Engineer: The target is the serine dehydratase beta chain from Pseudomonadota.

Target sequence: GPMRAALMFVQGLERDGQLDATAHVKVELYGSLGATGKGHGTDRGVMLGLLGDAPDTVDPDTIDARLEDVRKSKQLALLGTHPVPFVLKENIAFYRQALPEHPNGMKLRASDASGNVLVERTYLSVGGSARP

Starting minibinder: DDSEGTSFEIIVDKSGGEFKLVFKAKDDLPEALKEIVEYLKKNNINFKVSDKEELKLEVLVKKKDRKKFFKVLEKILKKNDAELIIVLR

Here is the predicted structure of the unmutated complex.
């Protein structure tokens, strides 16, 4: 789901040597993810994945405190190591329109301090737990 | 459904009237992969298996058949309690 996709994205940034140059991230949720994401935990999942958590290893007892720290500080540490400015309503967009490929899609974009796009990736979530 | 922990890389080639999908399989998805291959064979859908650096299943899906294929893929993955994260480039 969204947490796994976000984790894959930031792990890719680090693997490709682009994490240190990243000054901004944007997440766009489409179709089913975009229509039901607000207030349903998809936004929380994306944030945890960006922080470096995986669905199978995240400590559920720490989630609320960690996400509250992001909200209060307006900073999110990519992979727990690289802070970027982050405000939910500015950094995550929700669109009801589905991507042409699949109804459960999302785009992630990393940009440098000058606004140049470093990486843009589209992820489709197929199968698994499509929990409400 | 998270027990499989599977991540796939799928490359979508939009050239011509076909989408080219390439699945990179991990050890954690053998049953779902078997069912996908069975479906491809029964429906005479062209595919290629490559085993150089890692096991790849390459499927050529016509644009008109893309939605149907994704629906079947989703049913197979749900049946096997598996998830596929497709990365488009």
């Amino acid at each position: 789901g969204p947490m796994r996709a976000a984790l894959m994205f930031v792990q890719g940034l680090e693997r490709d040597g682009q994490l240190d140059a990243t000054a901004h991230v944007k997440v766009e949720l489409y179709g089913s993810l975009g229509a039901t994401g607000k207030g349903h935990g998809t936004d929380r999942g994306v944030m945890l994945g960006l922080l470096g958590d995986a669905p199978d290893t995240v400590d559920p007892d720490t989630i609320d405190a960690r996400l509250e720290d992001v909200r209060k500080s307006k900073q999110l540490a990519l992979l727990g190591t690289h802070p970027v400015p982050f405000v939910l309503k500015e950094n995550i967009a929700f669109y009801r329109q589905a991507l042409p490929e699949h109804p459960n899609g999302m785009k992630l974009r990393a940009s440098d301090a000058s606004g140049n796009v470093l990486v843009e990736r589209t992820y489709l979530s197929v199968g698994g737990s499509a929990r409400p | 459904d998270d027990s499989e922990g599977t991540s796939f890389e799928i490359i979508v080639d939009k050239s011509g009237g076909e989408f080219k999908l390439v699945f990179k399989a991990k050890d954690d998805l053998p049953e779902a992969l078997k069912e996908i291959v069975e479906y491809l064979k029964k429906n005479n859908i062209n595919f290629k298996v490559s085993d150089k650096e890692e096991l790849k299943l390459e499927v050529l899906v016509k644009k008109k058949d893309r939605k149907k294929f994704f629906k079947v893929l989703e049913k197979i993955l749900k049946k096997n309690d598996a998830e596929l994260i497709i990365v488009l480039r």

Analyst: All structures and outcomes here are computed predictions, not measurements.

Engineer: What happens when the binder takes glutamate 54 to isoleucine, asparagine 80 to tyrosine, leucine 84 to alanine and valine 87 to glutamate?

Analyst: Glu54 and Asn80 make no lasting target contact. In the binder's fourth strand, Leu84 pairs backbones with target Val126, and Val87 rests against target Arg121 and Tyr123. The mutant ranks better and is kept. Ala84 preserves the pairing, while Glu87 adds a salt bridge to Arg121 and a hydrogen bond to Tyr123. Those bonds may help, though the swaps share credit.

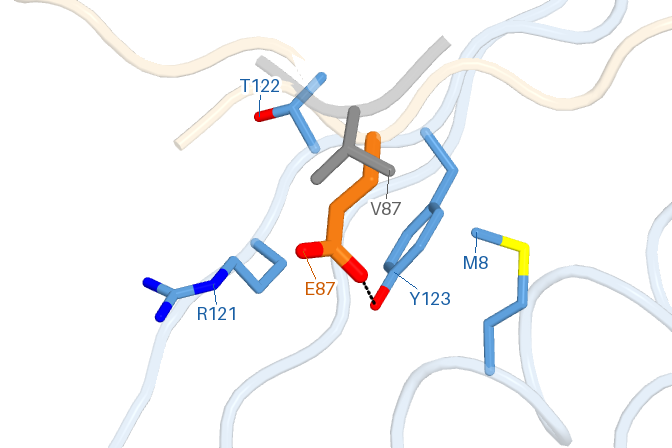
Valine 87 to glutamate near target Arg121 and Tyr123, with the old side chain gray, the new orange and target residues blue. The close-ups each come from a single predicted structure, whose polar contacts are dashed; only those that persist from model to model count as bonds in the text.

Engineer: From there, lysine 24 to glutamate and glutamate 74 to aspartate?

Analyst: Loop residue Lys24 touches target Asp56; Glu74, in the second helix, touches target Val126. Predicted binding improves, so both stay. Glu24 has no persistent contact, and binder Glu87 loses its salt bridge, but the shorter Asp74 hydrogen-bonds to target Gly127's backbone, plausibly anchoring the helix.

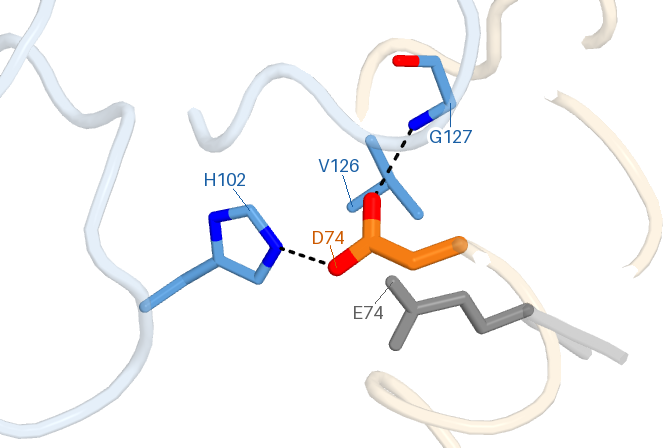
Glutamate 74 to aspartate, with target His102, Val126 and Gly127.

Engineer: Phenylalanine 70 to tyrosine with leucine 77 to alanine?

Analyst: From that helix, Phe70 contacts target Leu124, and Leu77 covers target Val126 and Gly127. The modelled interaction gets weaker. Tyr70 still reaches Leu124, but Ala77 only grazes the target, suggesting lost hydrophobic packing.

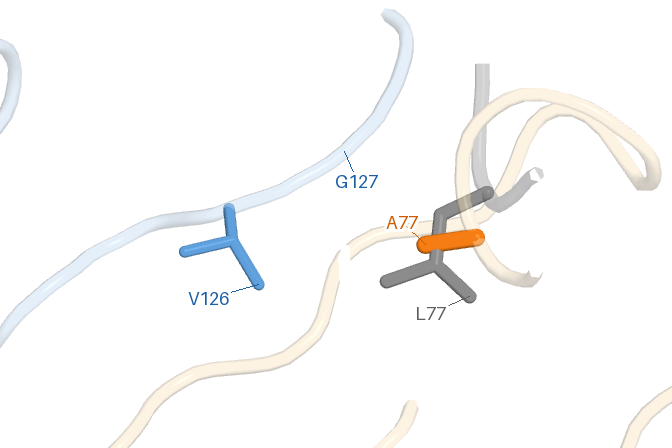
Leucine 77 to alanine beside target Val126 and Gly127.

Engineer: Lysine 26 to alanine and isoleucine 85 to threonine?

Analyst: Loop residue Lys26 sits near target Arg4, positive against positive. Strand residue Ile85 contacts target Gly1, Arg4, Ala5, Met8, Tyr123 and Ser125. The pair is predicted to stabilize the complex and carries forward. Ala26 removes that repulsion, while Thr85 hydrogen-bonds to Gly1's backbone and still meets the target helix at Arg4, Ala5 and Met8. Either could explain the gain.

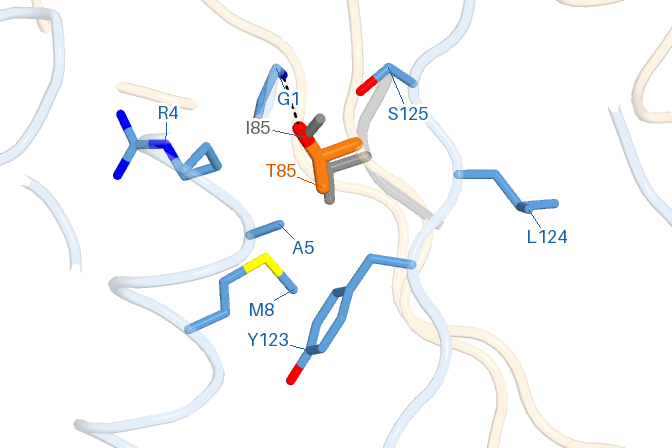
Isoleucine 85 to threonine among target Gly1, Arg4, Ala5 and Met8.

Engineer: Phenylalanine 70 to isoleucine, plus threonine 85 to isoleucine?

Analyst: Phe70 leans on target Leu124, and Thr85 holds the Gly1 bond. This ranks worse than the best design so far. Ile70 adds target Glu101, but Ile85 has no hydroxyl for that bond, and binder Glu24 loses a salt bridge it had formed with target Arg4. These polar losses may be responsible.

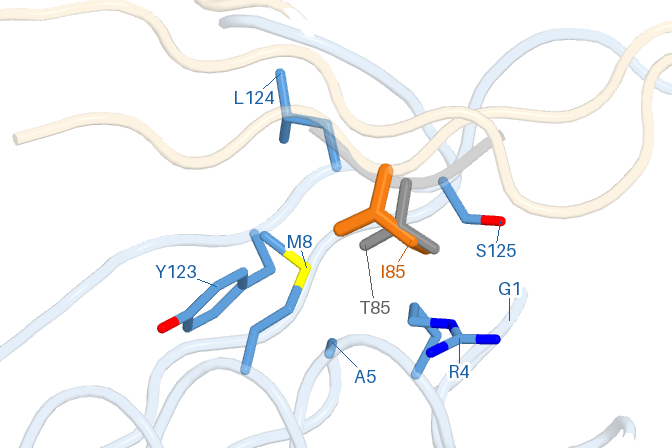
Threonine 85 to isoleucine, with target Gly1, Arg4, Met8 and Tyr123.

Engineer: Aspartate 74 to serine and isoleucine 86 to glutamine?

Analyst: Asp74 bonds to target Gly127; Ile86 pairs backbones with target Leu124 and nestles against it and Val126. Predicted binding is sharply reduced. Ser74 loses its hold, and Gln86 keeps the pairing but leaves Val126. Losing an anchor while putting an amide on a hydrophobic patch probably costs doubly.

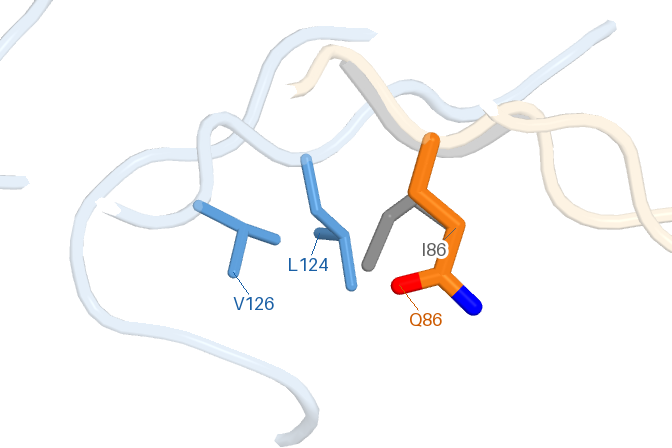
Isoleucine 86 to glutamine beside target Leu124 and Val126.

Engineer: Serine 7 to lysine, valine 22 to methionine and isoleucine 86 to valine?

Analyst: Ser7, in a loop, brushes target Arg4 and Asp56. First-strand Val22 meets target Arg4 and Met8, and Ile86 meets Leu124 and Val126. Together the swaps are predicted to impair binding. Met22 keeps its partners and Val86 loses Val126. Lys7 forms a salt bridge with Asp56 but also approaches Arg4, whose repulsion may offset it.

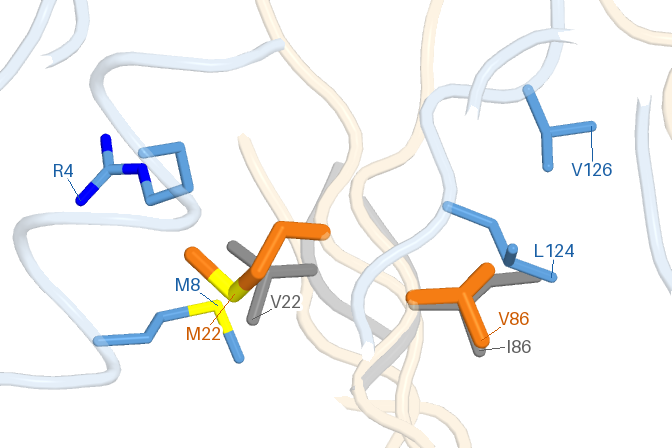
Isoleucine 86 to valine and valine 22 to methionine, with target Arg4, Met8, Leu124 and Val126.

Engineer: Glutamate 24 to arginine and glutamate 83 to asparagine?

Analyst: Glu24 has its salt bridge to target Arg4, while strand residue Glu83 skims target Val126 through Gly128. The mutant ranks worse. Asn83 remains marginal, Arg24 finds no stable partner, and binder Val22 comes off the target helix. Reversing the charge beside Arg4 is the likelier cause.

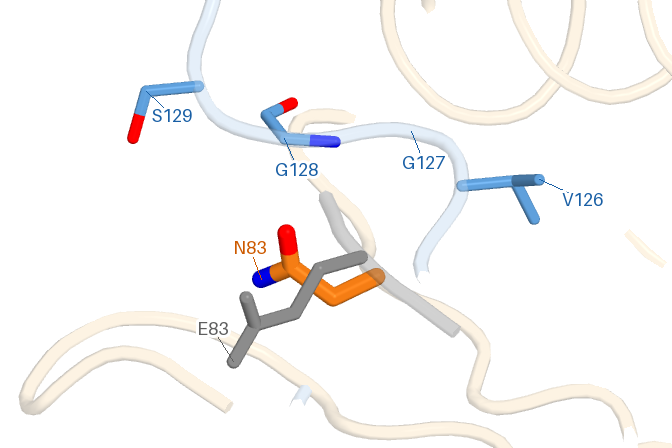
Glutamate 83 to asparagine near target Val126 through Ser129.

Engineer: Threonine 85 to asparagine with leucine 88 to tyrosine?

Analyst: Thr85 bonds to target Gly1 and touches the target helix. Leu88 pairs backbones with target Thr122 and contacts Glu101 and Leu124. The modelled interaction gets much weaker. Asn85 bonds to Gly1 and Ser125 but leaves Ala5 and Met8; Tyr88 trades Glu101 and Leu124 for His102. Binder Glu24's salt bridge also goes. An extra hydrogen bond apparently cannot make up for all that.

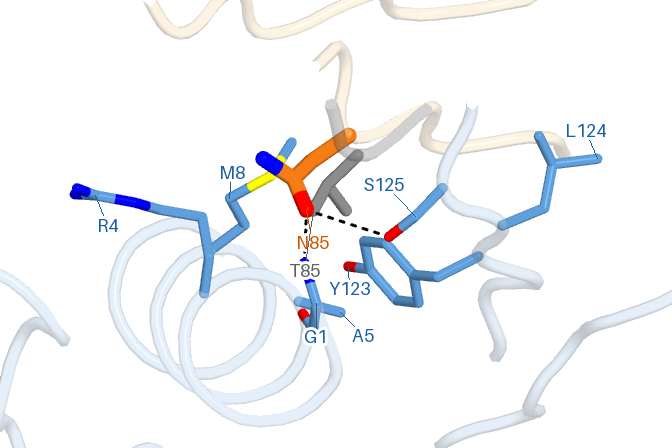
Threonine 85 to asparagine, with target Gly1, Arg4, Ala5, Met8 and Ser125.

Engineer: Glutamate 9 to proline and leucine 21 to isoleucine?

Analyst: Neither loop residue Glu9 nor first-strand Leu21 consistently touches the target. Predicted binding improves, giving a new best design so far. The replacements also stay clear, so contacts don't explain it; a stiffer loop or steadier strand might.

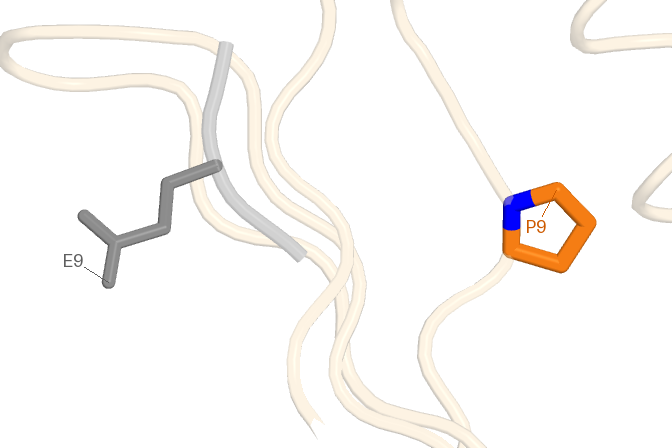
Glutamate 9 to proline, with the old binder laid onto the new pose and no target residue near enough to draw.

Engineer: Aspartate 74 to asparagine and glutamate 87 to tyrosine?

Analyst: Asp74 bonds to target Gly127. Glu87 bonds to target Tyr123 and lies against Met8 and Arg121. These swaps are predicted to destabilize the complex greatly. Asn74 hardly reaches Gly127, and Tyr87 bonds to Arg121 instead of Tyr123. One or both carboxylates seem important as hydrogen-bond acceptors.

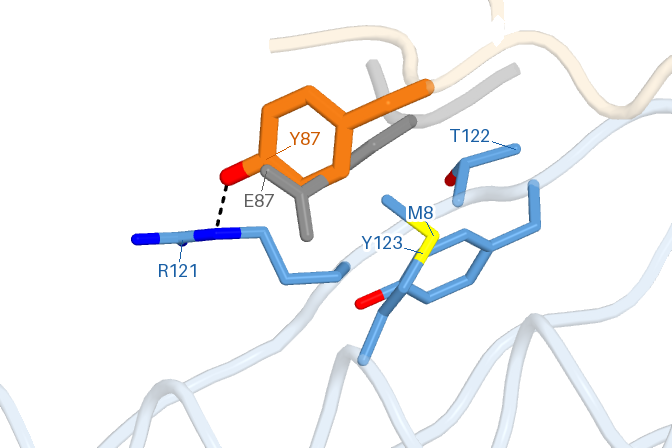
Glutamate 87 to tyrosine among target Met8, Arg121 and Tyr123.

Engineer: Alanine 25 to proline, leucine 57 to methionine and phenylalanine 70 to isoleucine?

Analyst: Ala25, in a loop, and Leu57, in the third strand, are off the interface; Phe70 touches target Glu101 and Leu124. The modelled interaction gets stronger, and all three are retained. Met57 stays away, Pro25 meets target Asp56, and Ile70 adds target His102, perhaps improving the fit. Ile70 also appeared in a poorer mutant, so its own contribution is uncertain.

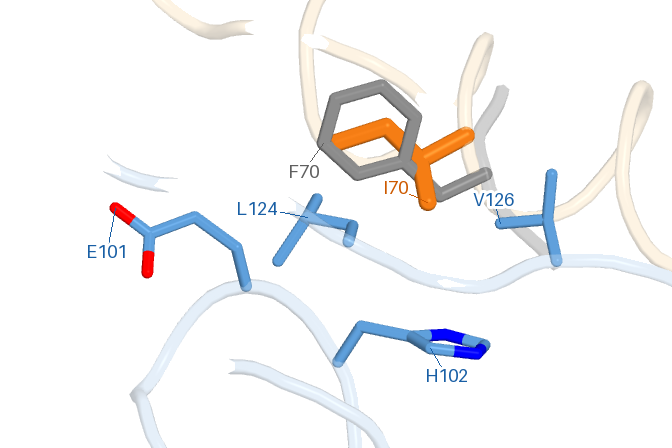
Phenylalanine 70 to isoleucine beside target Glu101, His102 and Leu124.

Engineer: Arginine 66 to lysine with isoleucine 86 to valine?

Analyst: Helix residue Arg66 has no regular partner; Ile86 pairs with target Leu124 and touches Val126. Predicted binding is essentially unchanged, so neither is adopted. Val86 keeps both contacts. Lys66 gains a salt bridge to target Glu101, possibly too exposed to matter.

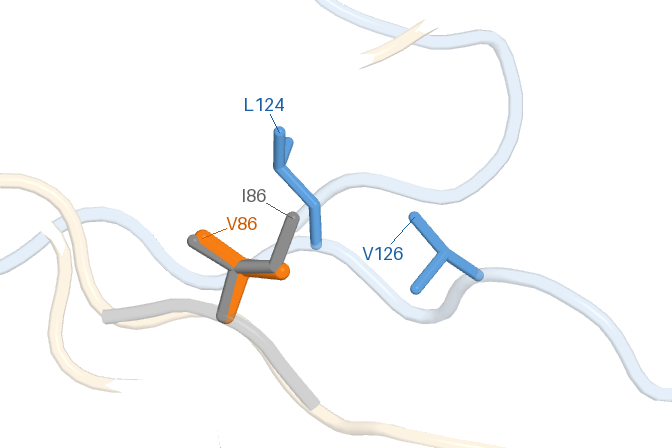
Isoleucine 86 to valine, with target Leu124 and Val126.

Engineer: Valine 22 to alanine and leucine 77 to phenylalanine?

Analyst: Val22 sits against target Arg4 and Met8, Leu77 against target Val126 and Gly127. This ranks worse. Ala22 keeps its partners with less surface. Phe77 loses Gly127, as do binder Asp74 and Lys78, suggesting the ring displaces the helix.

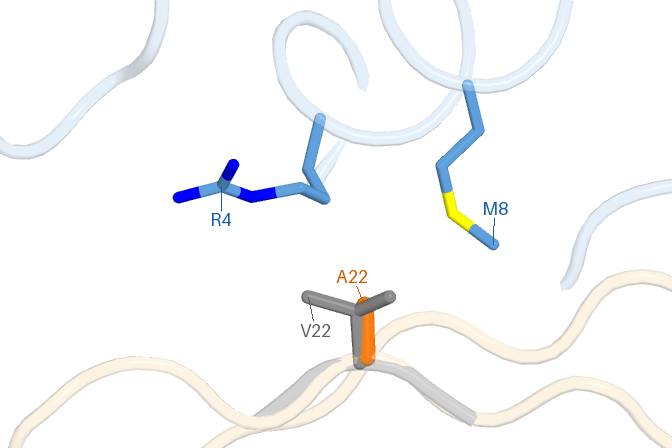
Valine 22 to alanine near target Arg4 and Met8.

Engineer: Glutamate 53 to lysine, together with isoleucine 86 to valine?

Analyst: Loop residue Glu53 is off the interface, and Ile86 meets target Leu124 and Val126. The ranking holds about level, and the best design so far stands. Lys53 makes no steady contact, and Val86 preserves Ile86's, so valine seems tolerated in this setting.

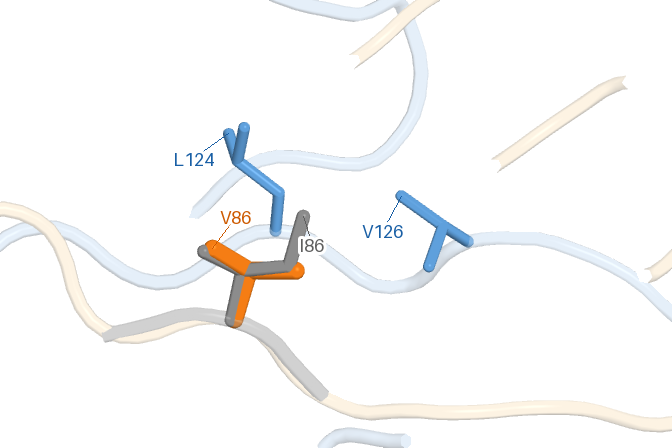
Isoleucine 86 to valine next to target Leu124 and Val126.

Engineer: Lysine 20 to leucine and glutamate 53 to lysine?

Analyst: First-strand Lys20 touches target Met8 near the like-charged Arg15; Glu53 has no target partner. The modelled interaction stays about the same, and neither swap is kept. Lys53 remains apart, and Leu20 retains Met8 without the repulsion, which was presumably mild.

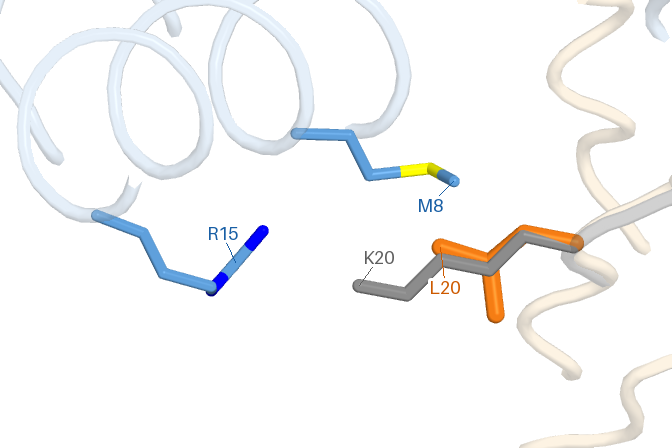
Lysine 20 to leucine, with target Met8 and Arg15.

Engineer: Isoleucine 86 to threonine and leucine 88 to proline?

Analyst: These pair backbones with target Leu124 and Thr122, respectively, while their side chains cover neighboring residues. Predicted binding is reduced. Thr86 keeps its contacts and adds a bond to Leu124's backbone, but Pro88 retains only Leu124. Proline lacks a backbone NH, which likely explains the broken Thr122 pairing.

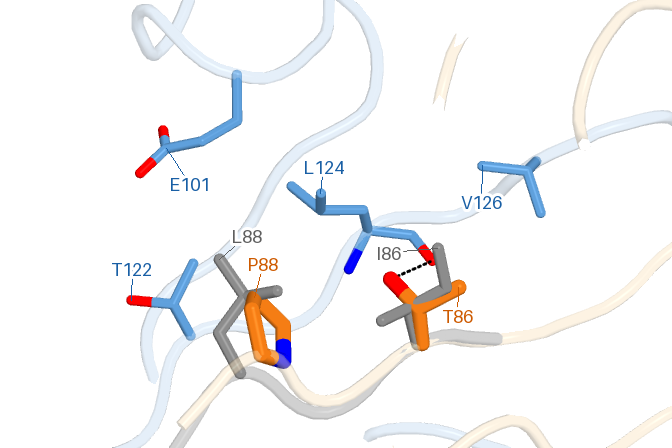
Isoleucine 86 to threonine and leucine 88 to proline, with target Glu101, Thr122, Leu124 and Val126.

Engineer: Glutamate 24 to glutamine, isoleucine 86 to leucine and glutamate 87 to aspartate?

Analyst: Glu24 forms the salt bridge with target Arg4, Ile86 touches target Val126, and Glu87 contacts target Arg121 and bonds to Tyr123. The combination is predicted to impair binding. Leu86 adds packing with Leu124, but Gln24 exchanges the salt bridge for hydrogen bonds to Arg4 and Asp56, and Asp87 merely touches Tyr123. Lost charge or lost reach could be responsible.

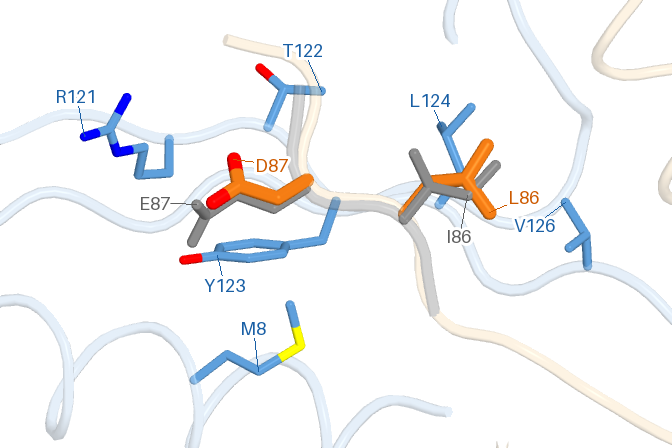
Isoleucine 86 to leucine and glutamate 87 to aspartate along target Arg121 through Val126.

Engineer: Which design comes out best overall?

Analyst: The mutant that brought in Pro25, Met57 and Ile70, on top of the earlier retained swaps. It ranks far better than the start, with a confidently predicted interface.

Its sequence: DDSEGTSFPIIVDKSGGEFKIVFEPADDLPEALKEIVEYLKKNNINFKVSDKEILKMEVLVKKKDRKKFIKVLDKILKKYDAEATIELR

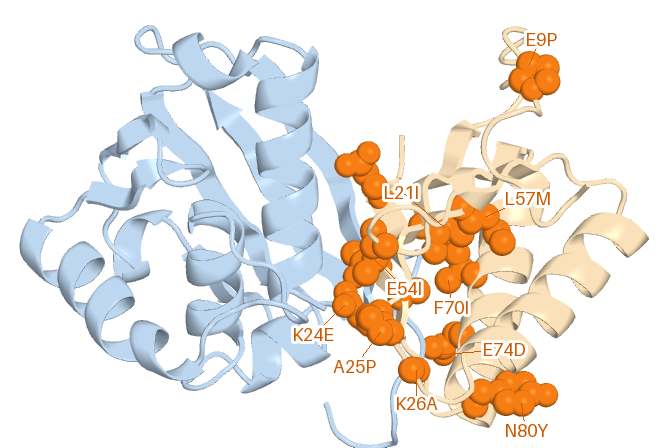
The final complex, with the target pale blue, the binder pale orange and side chains differing from the start as orange spheres.

Engineer: So what does this target want from a binder?

Analyst: The predictions favor backbone pairing, with binder positions 82, 84, 86 and 88 meeting target Gly128, Val126, Leu124 and Thr122. Along that strand they prefer threonine at 85 for target Gly1 and the adjoining helix, isoleucine or valine at 86, glutamate at 87 for target Tyr123, and leucine at 88. From the binder's helix, they favor a hydrophobic residue at 70, aspartate at 74 for target Gly127, and leucine at 77. Near target Arg4, they favor binder Val22 and Glu24.

They disfavor positive charges near Arg4, removing the carboxylates at 74 and 87, polar residues at 86, proline or tyrosine at 88, and alanine or phenylalanine at 77. Because swaps always came in groups, each individual preference remains an inference.